# Mutating a minibinder against a Sulfurovum zinc-binding domain protein

The starting design was a 94-residue minibinder that laid its helices 4 and 5 against a chemoreceptor zinc-binding domain-containing protein from Sulfurovum sp. enrichment culture clone C5. All structures and binding effects here were computed, and none were measured.

Target sequence: MTKTDIIEHLNQAKAAHLRWVQRAHMLIFGFEFDKNAIPVDFTQCNFGKWLYSECQKLCSIDNSLSDSITEIEILHTQLHNVYLEIFKIYFGEQKKGFFGNIFGTKKKHLNENDIRLANDYYKNLEKISASLVNKLGSLQKKIHLTSQDSLDTI

Starting binder: MKKVALKLYESADEDEQAFVDKMFNLAFGDKGINAEEFVARLADDDDDDDDDDDRKALAAAFNAAFDASDSFTSKENKLFDKIFDRFEKLAKAA

Folding the sequences together gives this model.
Amino acid sequence: MTKTDIIEHLNQAKAAHLRWVQRAHMLIFGFEFDKNAIPVDFTQCNFGKWLYSECQKLCSIDNSLSDSITEIEILHTQLHNVYLEIFKIYFGEQKKGFFGNIFGTKKKHLNENDIRLANDYYKNLEKISASLVNKLGSLQKKIHLTSQDSLDTI
Amino acid sequence: MKKVALKLYESADEDEQAFVDKMFNLAFGDKGINAEEFVARLADDDDDDDDDDDRKALAAAFNAAFDASDSFTSKENKLFDKIFDRFEKLAKAA
């Protein structure tokens, strides 16, 4: 694994998480999206796939990298969960039938409490996103200081 | 309320307008719909019923951009973020 490859994934992760926050904000402004355009599973996004596979190899180099990656995993999960709560407010719970068929609810007519709850979740989403971006930046600095010889062992 | 797409396009500089054109091309290029032409039609139309079409077109353009954003260059990501920030201000004021 090269430093350049790792830093590229971290930069893409910052952008991708910002895109989730931006999508959530458009929902709050009342813009209607095709339901299929909304992320379904955070572990299946490009960053999630890398985070839970190749990125885990960095944990064997030292405890500081391992701790940083663990913090990023927690924040990534939290971001996705809060995003899904906003999604549920606008579209209701999505249920799959036994054979994978989706009986999705249509966009709900929101009352004032739904709008307040969505805004509260959005403020939380912004905080989690800011923390995640900061932790990705910190990991990026640690990777910069890590020898390429150490990275070549994994 | 004036249409958000029109305000967004009119307030954008040359580089930002080109990126909005890219967003519309990503969403509607197979259908021959041009962002500049769409925005021009919004400017000529005083019918408030077209606000729903403006919102749907913007949602489609942003959604296509979100889907393509993994492939954006650093410059393109900066332009997208500027455009989105302006959209947020316009949508909040609406």

The binder's phenylalanines gathered around the target's M26, next to the target's aromatic F29, F31 and F33. Acidic binder residues met the target's R19, R23 and H25. Each variant was built on the current lead, initially this design, and compared with it.

## L to I at position 79

The binder's L79, in helix 5, had no consistent contact with the target. With isoleucine there, the predicted call was essentially unchanged binding, so the current lead stayed.

I79 made no lasting contact either, which probably explains the indifference. Elsewhere, the binder's M1 settled against the target's F31.

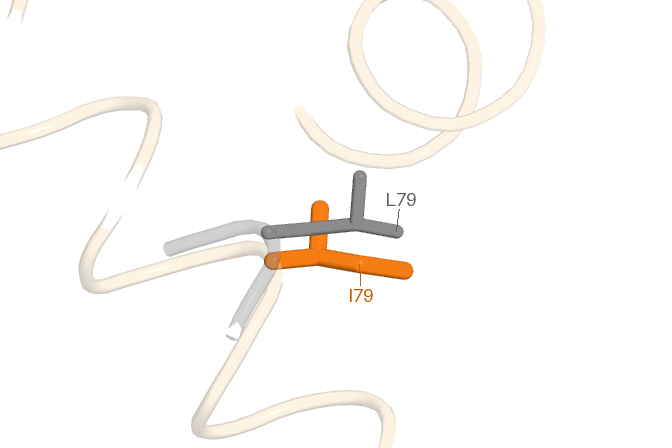
L to I at position 79, with no target residue near enough to draw; close-ups show the old side chain gray, the new one orange and target residues blue. These views use one predicted model apiece and draw its polar contacts as dashes; only those that persist from model to model count as bonds in the text.

## D to Y at position 81 and E to L at position 88

In helix 5, D81 formed a salt bridge with the target's R19 and a hydrogen bond with Q22. E88 hydrogen-bonded to the target's H25 and rested against H25 and F29. Changing both made the modelled hold far looser.

No reliable bound arrangement emerged. Losing both carboxylates plausibly removed polar anchors, though their separate effects were unresolved.

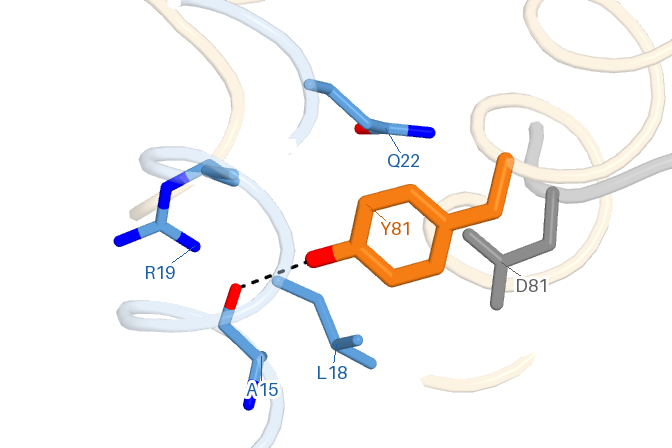
D to Y at position 81, with target A15, L18, R19 and Q22.

## F to M at position 62

F62, in helix 4, leaned on the target's M26. Once it became methionine, the predicted interaction was weakened.

M62 still reached M26, but the binder's F87 no longer did. A flexible chain may support this hydrophobic cluster less well than a rigid ring.

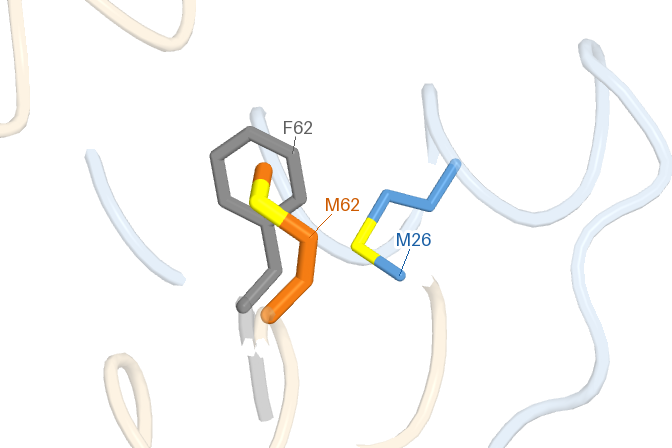
F to M at position 62, beside target M26.

## F to Y at position 84

F84, in helix 5, lay against the target's Q22 and M26. The prediction for tyrosine was about the same binding, and the mutation was not kept.

Y84 retained those contacts and added a hydrogen bond to the Q22 backbone. That bond may only have repaid the cost of taking the hydroxyl out of water.

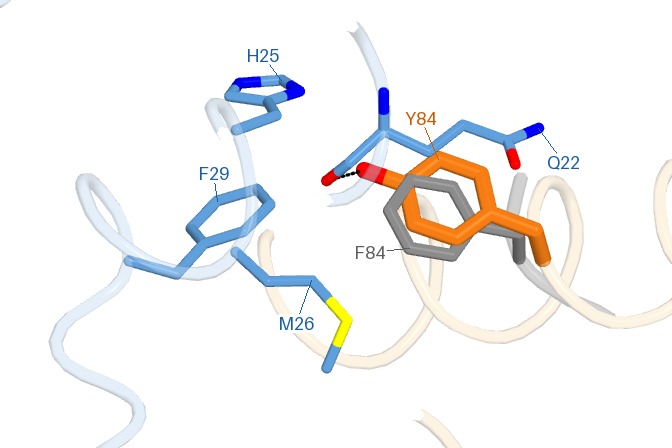
F to Y at position 84, with target Q22, H25, M26 and F29.

## F to Q at position 62 and D to Y at position 70

This variant replaced F62, which touched the target's M26, and D70, which hydrogen-bonded to the target's N46, both in helix 4. The computed grip was much looser.

The binder could not be placed with confidence. A polar glutamine among hydrophobic neighbors and a bulky ring replacing a small acid were both possible causes.

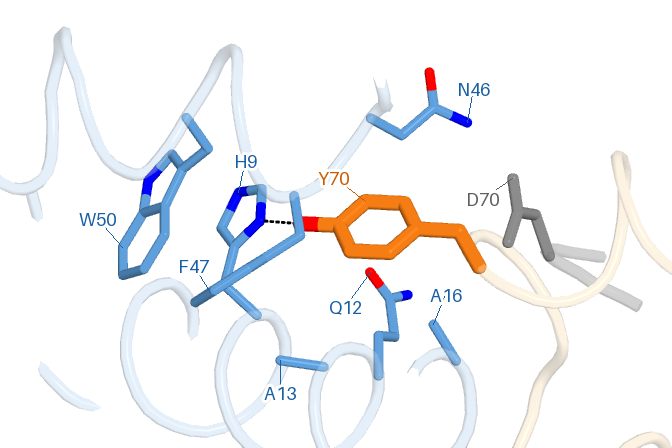
D to Y at position 70, with target residues including Q12, A16, N46 and W50.

## F to W at position 84 and E to R at position 88

F84 contacted the target's Q22 and M26, while E88 bonded to H25 and touched F29. With both mutations made, the modelled interaction was weaker.

W84 kept the old contacts and also reached H25. R88 touched only F29, losing the H25 hydrogen bond. That loss could explain the decline, but so could tryptophan's bulk.

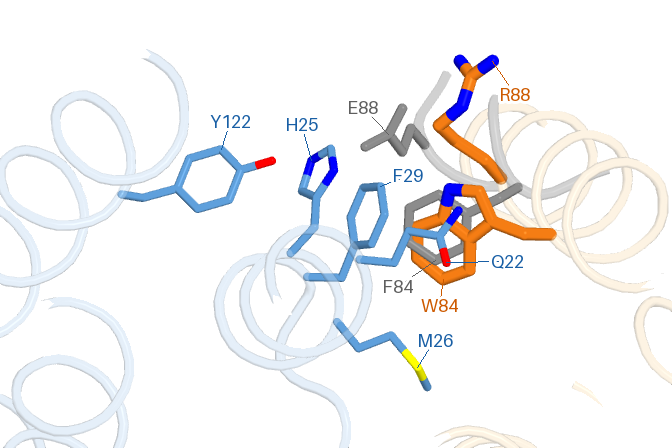
F to W at position 84 and E to R at position 88, with target Q22, H25, M26, F29 and Y122.

## A to R at position 59 and F to H at position 84

A59, in helix 4, sat against the target's F33, and F84 against Q22 and M26. The predicted verdict on this pair was sharply reduced binding.

There was no trustworthy complex to inspect. Arginine may have crowded F33, or histidine may have been too polar beside M26.

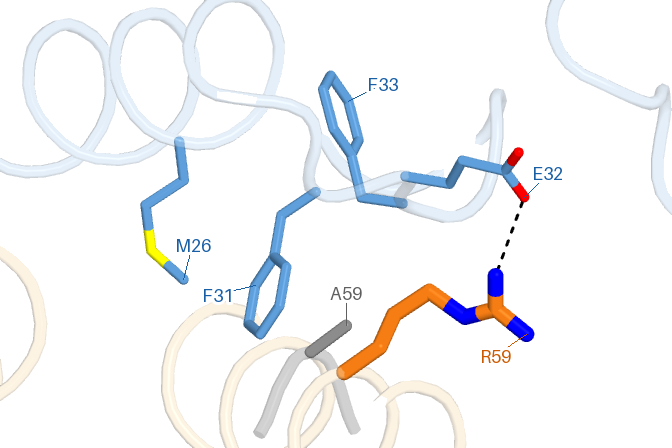
A to R at position 59, with target M26, F31, E32 and F33.

## F to Y at position 87

F87, in helix 5, nestled among the target's M26, F29 and F31. Adding a hydroxyl left the predicted hold far looser.

The model found no convincing placement. The same swap had been tolerated at position 84, where the hydroxyl found a partner. Here it probably faced hydrophobic surroundings with little room.

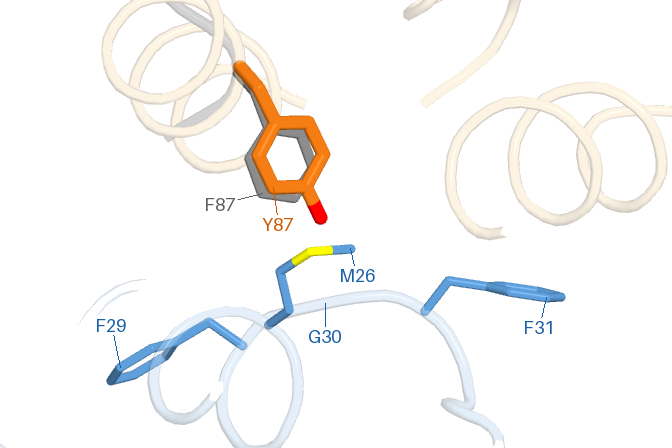
F to Y at position 87, with target M26, F29, G30 and F31.

## A to R at position 91

A91, late in helix 5, touched the target's F29. Once arginine took its place, the computed interaction was severely undermined.

The bound geometry became uncertain. A methyl group lets a helix approach an aromatic ring closely, and a long, charged side chain likely prevented that.

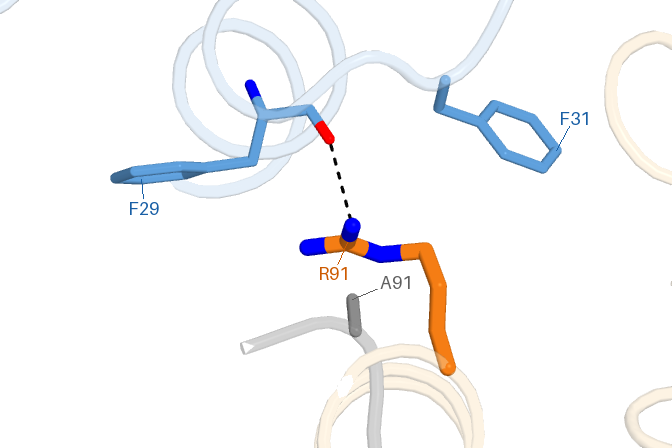
A to R at position 91, with target F29 and F31.

## F to R at position 66

F66, in helix 4, spanned the target's R19, Q22, R23 and M26. For arginine, the predicted call was a large drop in binding.

No dependable docking resulted. The mutation removed a central ring and put positive charge near the target's arginines, so poor packing and repulsion may both have contributed.

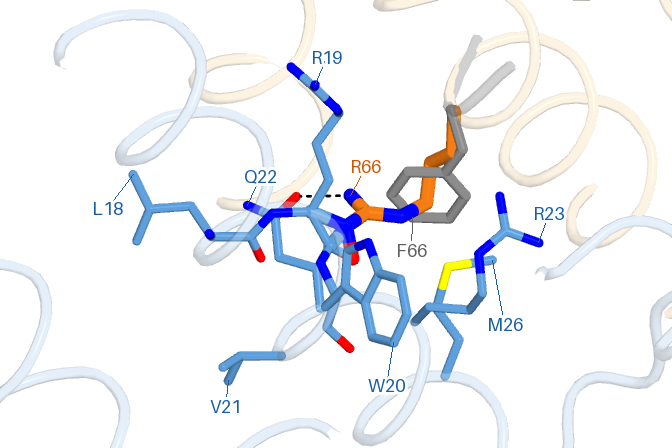
F to R at position 66, with target residues including R19, Q22, R23 and M26.

## D to N at position 81 and E to G at position 88

D81 paired with the target's R19 and Q22, and E88 with H25 and F29. Changing them together loosened the modelled hold.

N81 hydrogen-bonded to R19 and Q22 but could not form a salt bridge. G88 only grazed F29, while the binder's F84 picked up contact with H25. Lost charge, the missing H25 bond or glycine's poor helix propensity could each have mattered.

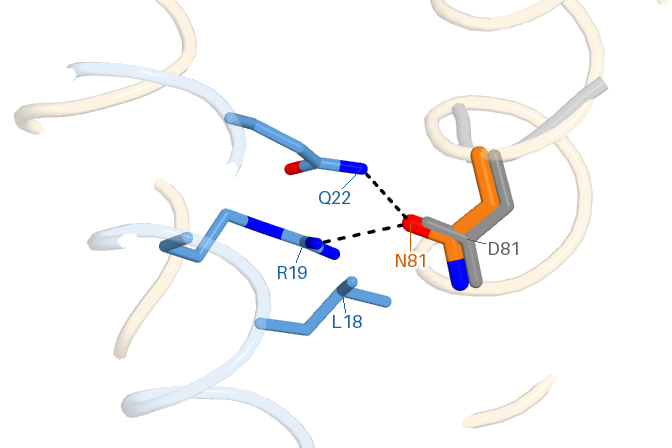
D to N at position 81, with target L18, R19 and Q22.

## N to E at position 63

N63, in helix 4, only brushed the target's F33 and A37. Once it became glutamate, the predicted interaction was strengthened, and this variant became the current lead.

E63 lay along the target's F33 and K35 and hydrogen-bonded to the backbone of D34 and K35. The binder's D67 also gained a salt bridge with K35. The longer acid apparently reached the loop's backbone amides, outweighing any repulsion from nearby D34. The binder's M1 touched the target's F31 too, but it had also done so in unimproved variants.

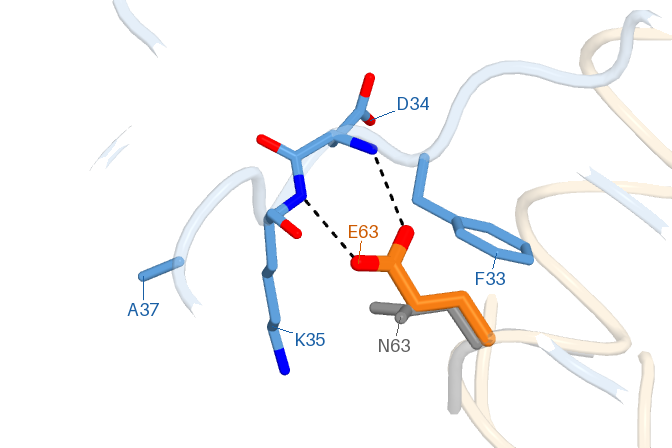
N to E at position 63, with target F33, D34, K35 and A37.

## D to L at position 81

Here D81, partner of the target's R19 and Q22, was mutated alone. Leucine was predicted to reduce binding greatly against the current lead.

L81 touched only the target's L18. The binder's S69 gained a hydrogen bond to R19, while its D70 lost the one to N46. A hydrophobic contact seemingly could not replace the polar pairing, consistent with both earlier variants that removed this aspartate.

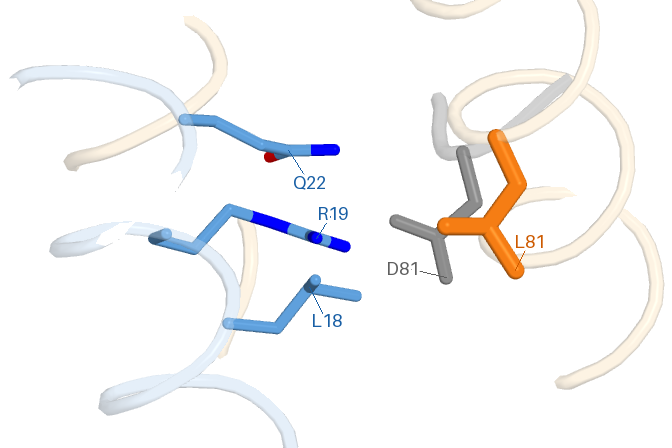
D to L at position 81, with target L18, R19 and Q22.

## S to V at position 69 and S to N at position 74

S69, in helix 4, touched the target's R19, while S74, in helix 5, had no persistent contact. The expected hold with both mutations was tighter, so they joined E63 in the current lead.

V69 covered the target's A15, A16 and R19, and N74 reached N11. The binder's N77 and F80 gained contacts with A15 and Q22 respectively, although its L58 left F31 and its D67 lost the K35 salt bridge. Broader coverage of the target helix probably helped, with valine suiting the exposed alanines, but neither mutation was tested alone.

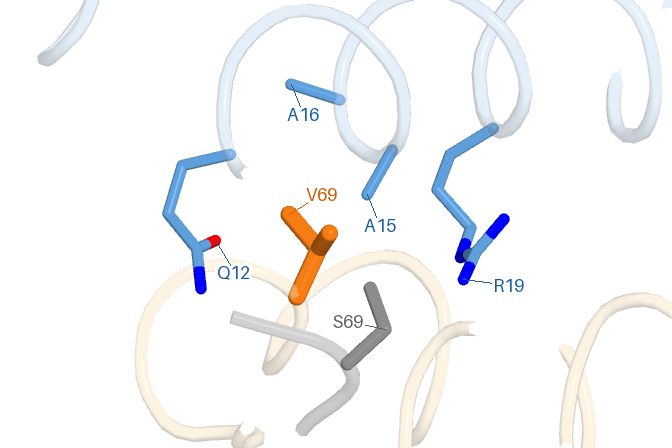
S to V at position 69, with target Q12, A15, A16 and R19.

## A to Y at position 65 and D to N at position 67

In helix 4, A65 had no regular target contact, and D67 formed a salt bridge with the target's R23. Once both were mutated, the predicted interaction was much weaker, and the current lead stood.

Y65 lay against the target's R19 and hydrogen-bonded to it, while N67 held R23 by a hydrogen bond only. The binder's L58 regained F31, but its R55 lost a backbone bond to G30, and its E63 lost those to D34 and K35. The missing charge or the added ring may have shifted the helix away from the loop.

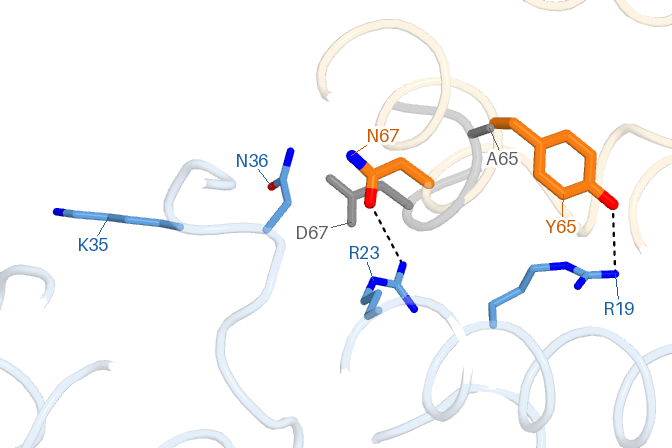
A to Y at position 65 and D to N at position 67, with target R19, R23, K35 and N36.

## The best design and what the target wants

The best design carried N to E at position 63, S to V at position 69 and S to N at position 74. Its predicted binding was far better than the start's, with a confidently modelled interface.

Final binder: MKKVALKLYESADEDEQAFVDKMFNLAFGDKGINAEEFVARLADDDDDDDDDDDRKALAAAFEAAFDAVDSFTNKENKLFDKIFDRFEKLAKAA

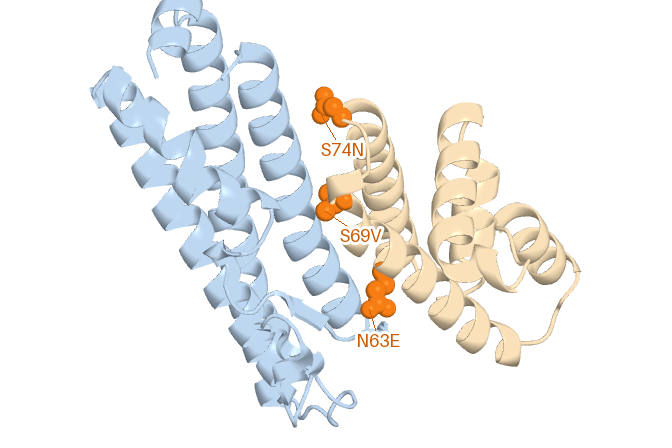
The final complex, with the target pale blue, the binder pale orange and side chains that differ from the start as orange spheres.

The predictions favored a hydrophobic center around the target's M26, F29 and F31, supplied by binder phenylalanines at 62, 66, 84 and 87. Tyrosine was tolerated at 84 but not at 87. Alanine suited 91 and was retained at 59, where the evidence came only from a paired mutation.

Around that center, the models favored acids: D81 for the target's R19 and Q22, and E63 for the backbone of the D34 to N36 loop. Keeping the binder's D67, D70 and E88, facing R23, N46 and H25, also looked prudent, though none was changed alone. V69 and N74 together extended the interface along the target's N11 to R19 stretch.

The changes to avoid, by these predictions, were arginine at 66 or 91, a flexible or polar replacement at 62, and giving up a salt bridge for extra hydrophobic contact.